A histidine juts from a loop of the target, a flavin reductase family protein, and the 64-residue starting minibinder gathered a loop and its second helix around it. The binder's first helix lay across hydrophobic side chains bordered by arginines, while its third met the other edge of the site.

Target sequence: MNNEVAPLGVPAQQNLLTSFRHVMAAVCTPVSVVTTIAGGRPHGTTVSAFASLSINPPMVLVSLDRHSALLTLIRETGAFGLNVLSSGQSALAVNFARKGETKFVNVAWDLKAGVPRLPGTCGFLACDVAEAVAGGDHVVLLGHVRFVEPTGGQPLTYHSREFGTHAALEEATA

Starting binder: NFKKYFDSEDELFDAIFNNNDSTEESIKIDKEFDDYLRKTRGKDSKGGYTLKEYMDFLKYRKKR

The two are predicted to dock like this:
């Protein structure tokens, strides 16, 4: 009798991964499009794994798949744009989440501070790569912020596989 | 609206969560860079690397 069924640890690891994905889907995240420009061509990918990192100096972090085509390009250019999407921009989030070379077809953009900027966002940051840090199957880029354009407005969120926005908690009224 | 590009909500979630914009070329370049670091620095990219190390790799890559 050949018993090549996975050891007991494999079901526990599969449960860990399933529970991990479940918890992470429940986390309400902002949504961005990270961009760079190479050879005059803009490139971009939807990213939810970004955050502020430092005040002095101003820094952010962005996590990209180690095999990301965008990451490969940013390694060469040394710069990226962080386009923090607004609540009306879920279509951009979906468009830039796909693979391929046609993500910028029929997408408005301009060059600002050396990187592609998407209009109508909550904010735009132009960053220089300071460091690249391995994190499992991803690379965390640490970026020095060179330029910031705050615009305000309602943010795009992603939570439980749904796009949404922020709503402040209501205060009781008399 | 996501169904224009994705077959399911799970596929979209994975695309957003993993930033899965890889290509055969980007995967190949990443493997070449790891090999370069092992040969020349005794390390791999999992421990981090500098922009200069990657630019040195690009020079090495041109010579092949």
């Amino acid at each position: 009798m050949n018993n090549e069924v996975a050891p007991l640890g494999v079901p526990a690891q599969q449960n860990l991964l399933t529970s991990f994905r479940h918890v992470m889907a429940a986390v309400c995240t902002p949504v961005s499009v990270v961009t760079t420009i190479a050879g005059g061509r803009p490139h971009g990918t939807t990213v939810s794994a970004f955050a502020s990192l430092s005040i002095n100096p101003p820094m952010v972090l962005v996590s990209l798949d180690r095999h990301s085509a965008l990451l490969t390009l940013i390694r060469e250019t040394g710069a990226f744009g962080l386009n923090v999407l607004s609540s009306g921009q879920s279509a951009l989030a979906v468009n830039f989440a796909r693979k391929g070379e046609t993500k910028f077809v029929n997408v408005a953009w301009d060059l600002k501070a050396g990187v592609p900027r998407l209009p109508g966002t909550c904010g735009f940051l132009a960053c220089d790569v300071a460091e690249a840090v391995a994190g499992g199957d991803h690379v965390v880029l640490l970026g020095h912020v060179r330029f910031v354009e705050p615009t305000g407005g309602q943010p795009l969120t992603y939570h439980s596989r749904e796009f949404g926005t922020h709503a402040a908690l209501e205060e009781a009224t008399a | 609206n996501f169904k224009k590009y994705f077959d399911s909500e799970d596929e979209l979630f994975d695309a957003i969560f993993n930033n899965n914009d890889s290509t055969e070329e980007s995967i190949k370049i990443d493997k070449e860079f790891d090999d370069y670091l092992r040969k020349t620095r005794g390390k791999d990219s999992k421990g981090g690397y500098t922009l200069k190390e990657y630019m040195d790799f690009l020079k090495y890559r041109k010579k092949r």

All structures and binding effects described here are model predictions, not experimental findings. A script chose the swaps, and each variant was compared with the parent, the best design up to that point. Swapped residues always belong to the binder, and the partners they touch belong to the target.

The first variant changed Asp10 to Glu and Asp34 to Glu. The aspartates had formed salt bridges with the target's Arg161 and Arg66, respectively. Per the model, binding moved neither up nor down, and the parent stayed. Glu10 switched to Arg21 while Glu34 kept Arg66, so the longer acids apparently offered equivalent charge pairing.

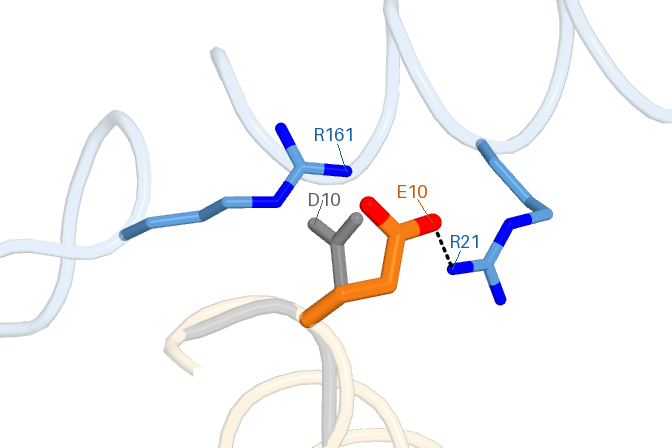
Asp10 to Glu, with the old side chain gray, the new one orange, and target Arg21 and Arg161 blue. These views use one predicted model apiece and draw its polar contacts as dashes; the text follows the consensus of the predictions, so the two can differ.

Next came Asn18 to Phe and Met55 to His. Asn18 had hydrogen-bonded through its backbone to His138, and Met55 had only grazed Arg75. Scored against the target, the variant showed a predicted gain in affinity and became the parent. Phe18 kept the backbone bond and laid its ring against Phe20 and His138, while His55 hydrogen-bonded to the backbone of Arg75 and Glu76. The binder's Ile16 also gained backbone bonds to Ser48. Aromatic packing, polar anchoring or both could have been responsible.

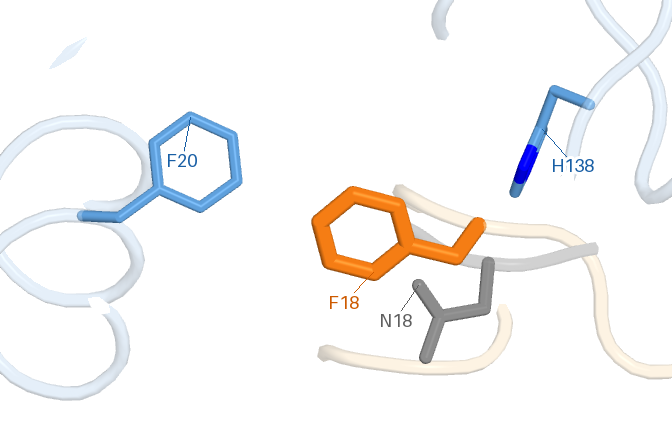
Asn18 to Phe, beside target Phe20 and His138.

Asn20 to Leu was paired with Ile29 to Val. Asn20, in the loop after the first helix, had brushed Lys99, and Ile29 had rested on Thr72. This variant was a weaker predicted binder than the parent and was dropped. Val29 still reached Thr72, but Leu20 lay against Asp65, and the binder's Ile16 lost a backbone bond to Ser48. A greasy side chain beside a carboxylate may have been a poor match.

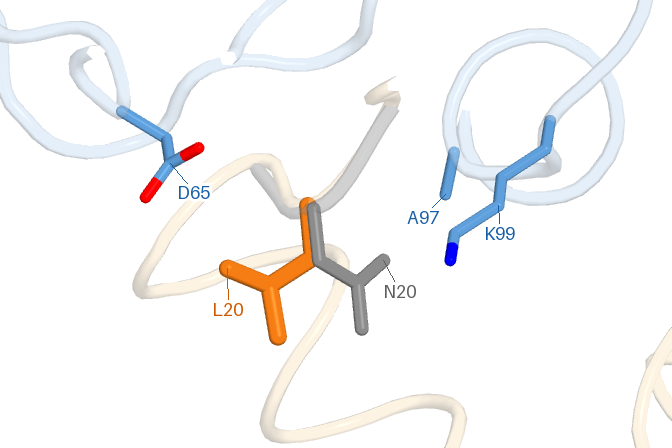
Asn20 to Leu, with target Asp65, Ala97 and Lys99.

Another variant combined Asn19 to Phe, Leu51 to Phe and His55 to Phe. Asn19 had touched Leu64 and hydrogen-bonded to the backbone of Ser63 and Asp65. Leu51 had sat against Arg75, Gly78 and Val129, and His55 had held the backbone of Arg75 and Glu76. Computationally, the variant bound far less favorably than the parent. Phe19 turned toward Thr45, Ala97 and Arg98, Phe51 kept only Val129, and Phe55 hardly reached Arg75. Phenyl rings cannot replace side-chain hydrogen bonds, which probably contributed.

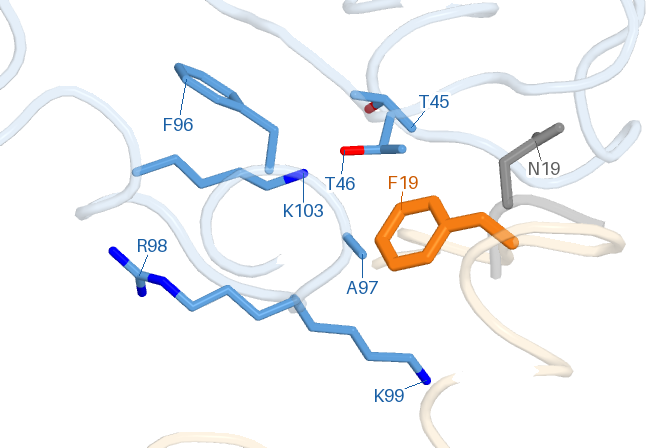
Asn19 to Phe, among target residues including Thr45, Ala97 and Arg98.

Asn19 to Met, Asn20 to Ala and Ile27 to Asn followed. Asn19 had gripped the target backbone, Asn20 had skimmed Lys99, and Ile27 had leaned on His67, the loop histidine. Modelled binding moved sharply downward from the parent. The binder could not be placed on the target with any confidence, so there were no new contacts to explain the drop.

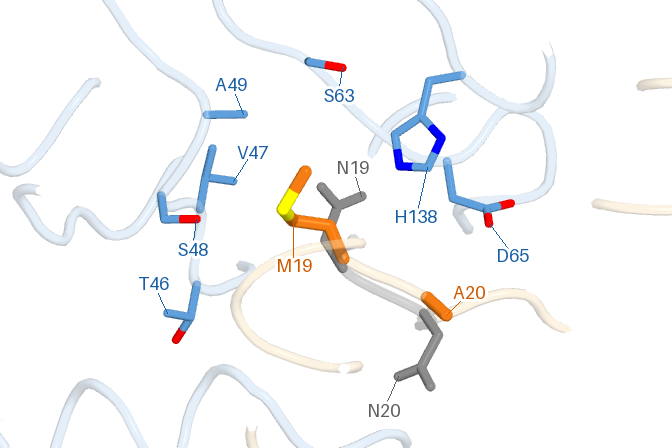
Asn19 to Met and Asn20 to Ala, with target residues including Ser48, Ser63 and Asp65.

Glu9 to Pro came with Asn19 to Gly. Glu9 had lain at the fringe of Tyr158 and Arg161, whereas Asn19 had bonded to Ser63 and Asp65. The prediction was essentially no change in affinity, and the parent was retained. Pro9 remained peripheral and Gly19 made no lasting contact, but the binder's Asn20 engaged Lys99 and its Asp21 hydrogen-bonded to Thr45. Glycine may have let its neighbors compensate in a way that larger replacements did not.

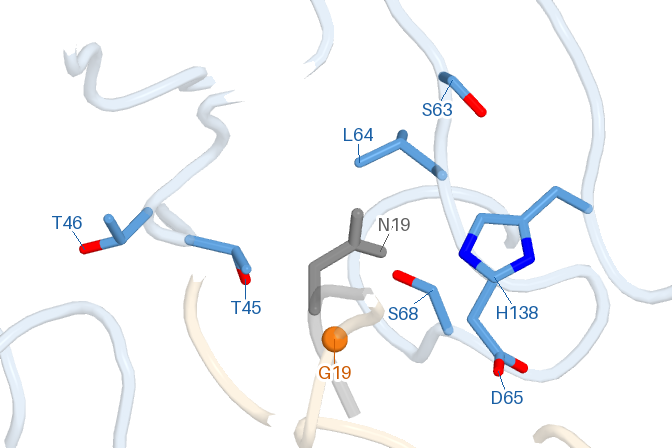
Asn19 to Gly, with target residues including Ser63, Leu64 and Asp65.

Phe6 to His, Glu9 to Ile and Asp10 to Ser were made together. Phe6 had covered Val94, Ala97 and Arg98, Glu9 had been marginal, and Asp10 had paired with Arg161. The result was a weaker binder than the parent in the model. Neither His6 nor Ser10 held a steady contact, Ile9 only brushed Arg161, and the binder's Phe2 and Tyr5 came away too. Losing both a hydrophobic anchor and a salt bridge plausibly loosened the whole N-terminal segment.

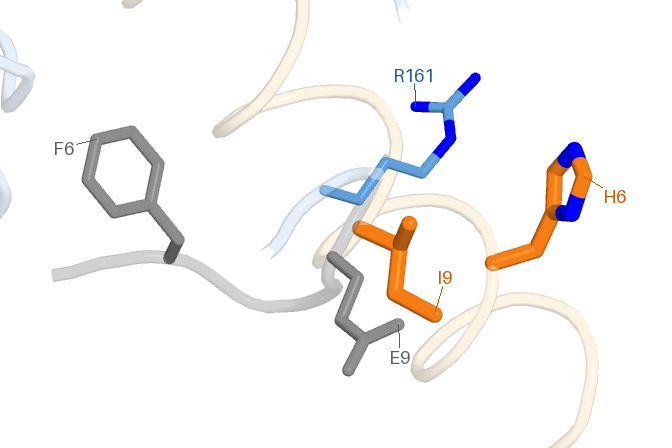
Phe6 to His and Glu9 to Ile near target Arg161, with the old binder laid onto the new pose.

The next swaps were Phe2 to Ile, Asp10 to Asn and Ala15 to Leu. The old residues had met Val94, Arg161 and Ala97, respectively. Computationally, this binder compared unfavorably with the parent. Ile2 lost Val94, Asn10 reduced the salt bridge to a hydrogen bond, and Leu15 stayed on Ala97, while the binder's Phe13 slipped off Tyr158. Lost packing, lost charge or crowding by leucine could each have mattered.

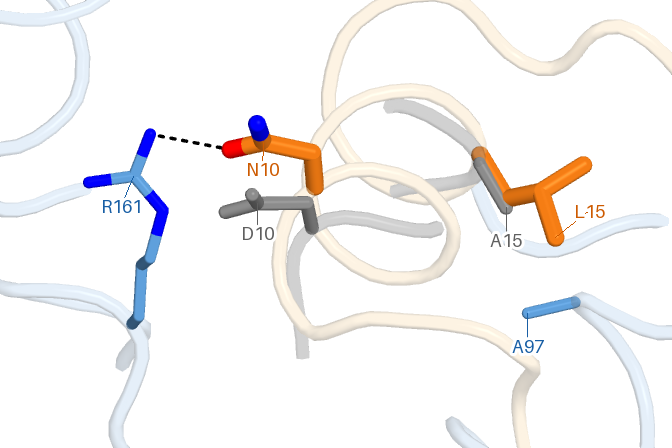
Ala15 to Leu and Asp10 to Asn, with target Ala97 and Arg161.

Phe17 to Met was joined by Thr23 to Asp and Gly48 to His. Phe17 had pressed against Met24, Thr29 and Tyr158. Thr23 had only skirted His67 and Ala69, as Gly48 had the strand from Ala132 to Ala134. Per the model, binding moved upward, and all three swaps were carried forward. Met17 kept Met24 and Tyr158, Asp23 stayed peripheral, and His48 lay against Glu131 and hydrogen-bonded to it. That new hold on the strand is a plausible cause, though it was not isolated.

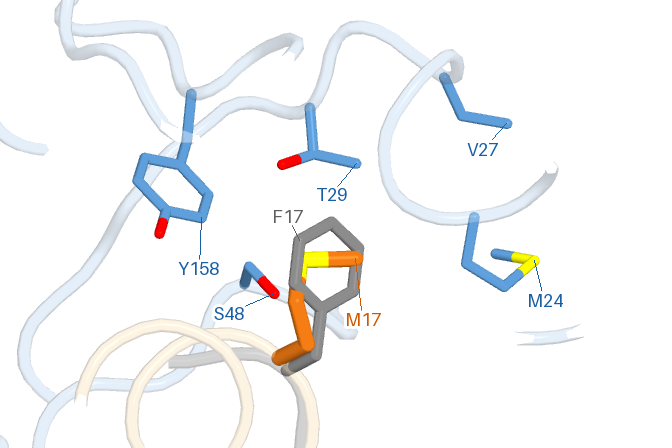
Phe17 to Met, with target residues including Met24, Thr29 and Tyr158.

The new parent received Phe13 to Tyr, Asn19 to Lys and Tyr49 to His. Phe13 had nestled among Arg21, Met24, Ala25, Tyr158 and Arg161, Asn19 had bonded to Ser63 and Asp65, and Tyr49 had held Arg75 and Ala132. Scored against the target, the variant showed a predicted loss in affinity. Tyr13 traded Met24 for hydrogen bonds to the backbone of Arg21 and Ala25, Lys19 scarcely met Asp65, and His49 kept Arg75 but lost Ala132. The contacts surrendered at positions 19 and 49 seemed the likelier causes.

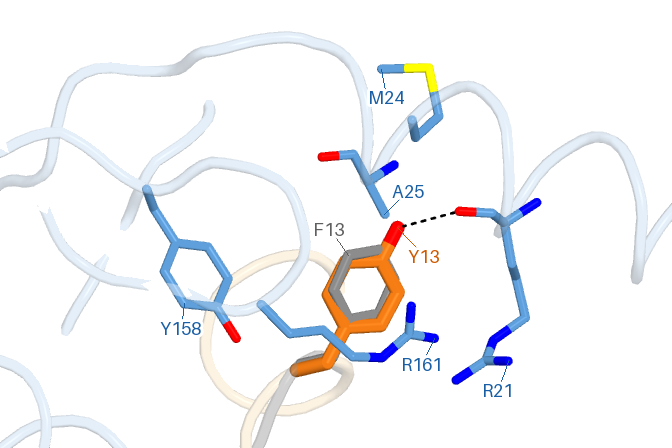
Phe13 to Tyr, among target Arg21, Met24, Ala25, Tyr158 and Arg161.

Phe18 to Asn, Asp23 to Thr and His55 to Leu came next. Phe18 had lain on Phe20 and His138, Asp23 had touched little, and His55 had bonded to the Arg75 backbone. This variant was predicted to be a weaker binder than the parent. All three new side chains made only glancing contact, and the binder's Ile16 lost its bonds to Ser48. This mirrored the earlier gain at positions 18 and 55, again without separating them.

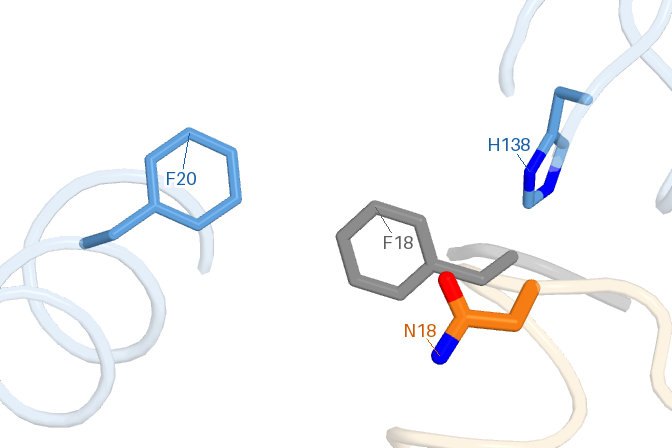
Phe18 to Asn, beside target Phe20 and His138.

Ser22 to Ala was combined with Asp30 to Ser. Both old residues had touched His67, and Asp30 had also hydrogen-bonded to it and formed a salt bridge with Arg66. Computationally, the variant bound less favorably than the parent. Ala22 kept its contact, but Ser30 fell almost out of reach of both partners. The missing carboxylate was the probable cause, even though the binder's Asp34 picked up Arg66.

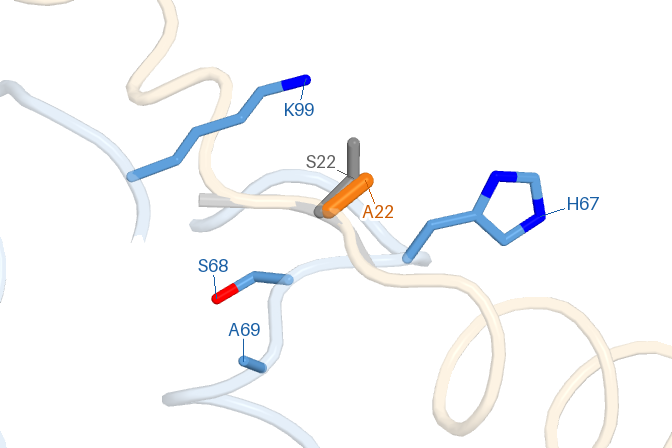
Ser22 to Ala, with target His67, Ser68, Ala69 and Lys99.

Another variant carried Tyr5 to Phe, Ser22 to Gly and Leu51 to Arg. These positions had rested on Arg98, His67 and Arg75, respectively. Modelled binding moved far downward relative to the parent. Phe5 kept Arg98, but Gly22 and Arg51 made only faint contact, and the binder's Ile16 and Asp21 lost backbone bonds to Ser48 and Ala69. A floppier loop, or a positive charge placed near the target's Arg75, may have unseated the interface.

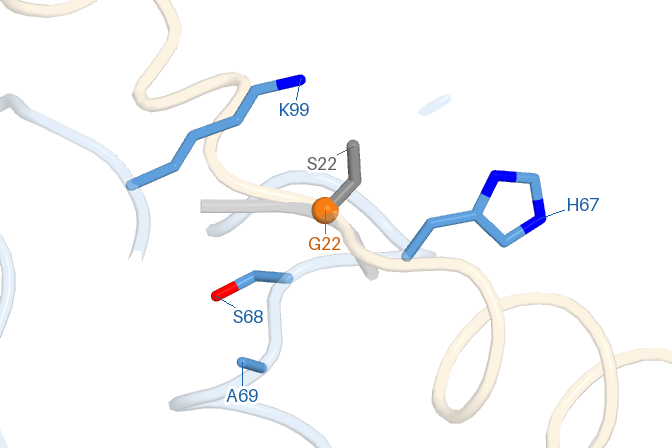
Ser22 to Gly, with target His67, Ser68, Ala69 and Lys99.

Phe13 to Tyr returned, now with His48 to Thr and Tyr54 to Phe. Phe13 had occupied the patch around Met24 and Tyr158, His48 had bonded to Glu131, and Tyr54 had leaned on Arg75. Predicted affinity was about unchanged, and the parent stayed. Tyr13 again bonded to the target backbone, Thr48 touched Glu131 without a hydrogen bond, and Phe54 kept Arg75. Unless opposing effects cancelled, tyrosine was tolerated at position 13 and the His48 hydrogen bond was dispensable.

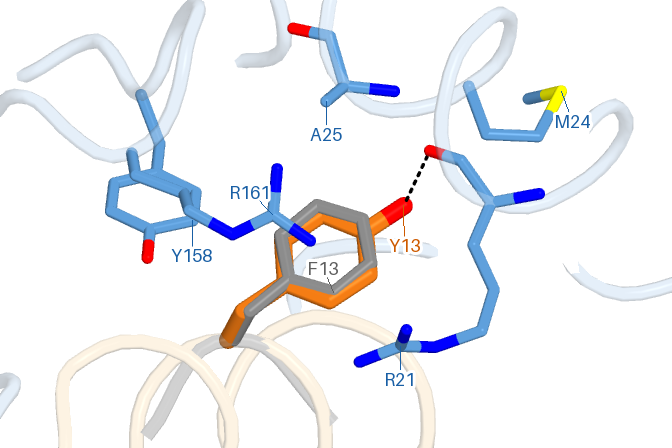
Phe13 to Tyr, with target Arg21, Met24, Ala25, Tyr158 and Arg161.

Ser22 to Ala was then tried with Asp34 to Glu and Leu51 to Ile. In this parent, Ser22 touched His67, Asp34 had no stable partner, and Leu51 met only Arg75. The variant was a stronger predicted binder and became the parent. Ala22 stayed on His67, Glu34 bridged to Arg66, and Ile51 fitted against Arg75, Gly78 and Val129, while the binder's Asp30 added a salt bridge to Arg75. Glutamate had brought no evident gain when aspartate already reached Arg66, but its length may have helped here, as may the broader packing of isoleucine.

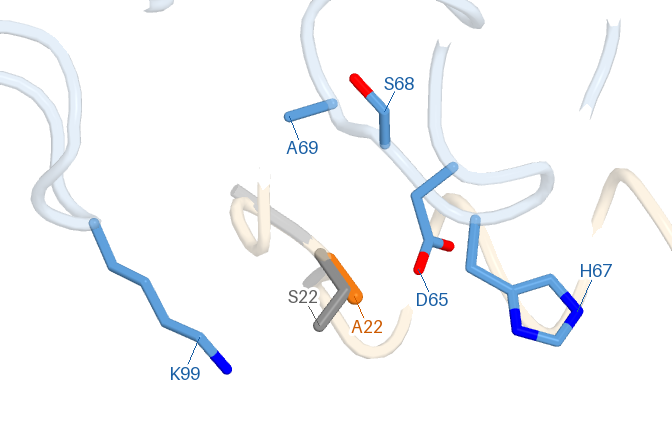
Ser22 to Ala, among target residues including Asp65, His67 and Ser68.

Met17 to Phe, Phe18 to Asn and His55 to Met restored three starting residues. Met17 had touched Tyr158, Phe18 had covered Phe20 and His138, and His55 had bonded to the backbone of Arg75 and Glu76. Computationally, this binder fared far worse than the parent. Phe17 reached Phe20 and Met24, but Asn18 kept only its backbone bond, Met55 made little contact, and the binder's Ile16 again let go of Ser48. The pattern pointed once more to positions 18 and 55.

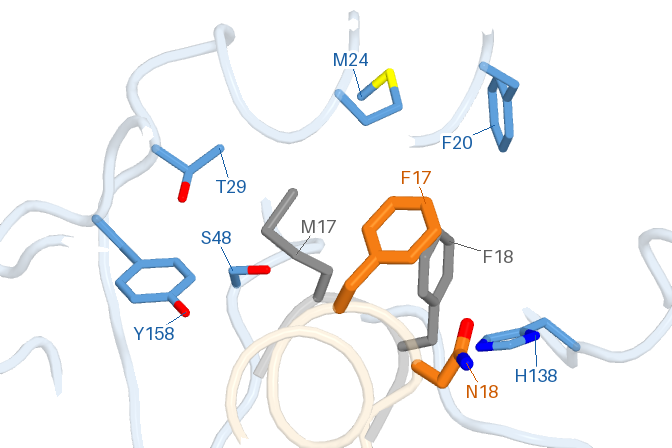
Met17 to Phe and Phe18 to Asn, with target residues including Phe20, Met24 and His138.

The best design overall therefore carried Phe17 to Met, Asn18 to Phe, Ser22 to Ala, Thr23 to Asp, Asp34 to Glu, Gly48 to His, Leu51 to Ile and Met55 to His. It was predicted to bind far better than the start, with a confidently modelled interface.

Final binder: NFKKYFDSEDELFDAIMFNNDADEESIKIDKEFEDYLRKTRGKDSKGHYTIKEYHDFLKYRKKR

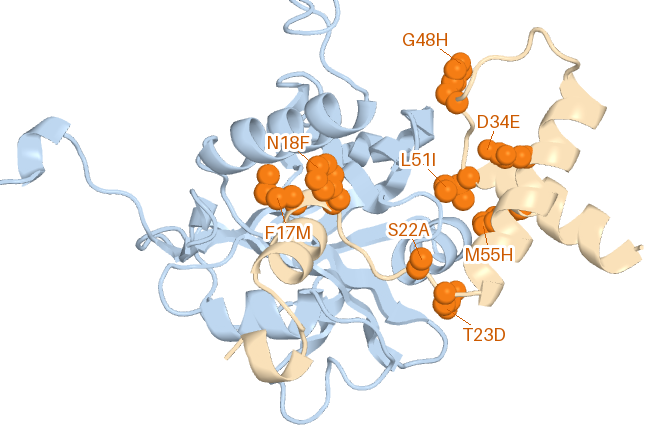
The whole final complex, with the target pale blue, the binder pale orange, and side chains that differ from the start as orange spheres.

Against this target, the predictions favored a hydrophobic face on and before the binder's first helix: Phe6 against the target's Val94 and Ala97, an aromatic ring at position 13, Ile16 with its backbone bonded to Ser48, and Phe18 against Phe20 and His138. They favored acids at binder positions 10, 30 and 34, facing the target's Arg161, Arg66 and Arg75. In the binder's central loop, Asp21 held the target backbone, Asn or Gly suited position 19, and Ser or Ala suited position 22 beside the target's His67. Around the target's Arg75, the preferred partners were Tyr49, an aliphatic side chain at 51 and a hydrogen-bonding histidine at 55.

Because the swaps came in groups, the features to avoid are inferences. Predicted binding fell in variants with large side chains at position 19, Leu at 20, Gly at 22, or Phe or Arg at 51. It also fell whenever the acid at 10 or 30 was removed, and whenever Phe18 and His55 were given up together.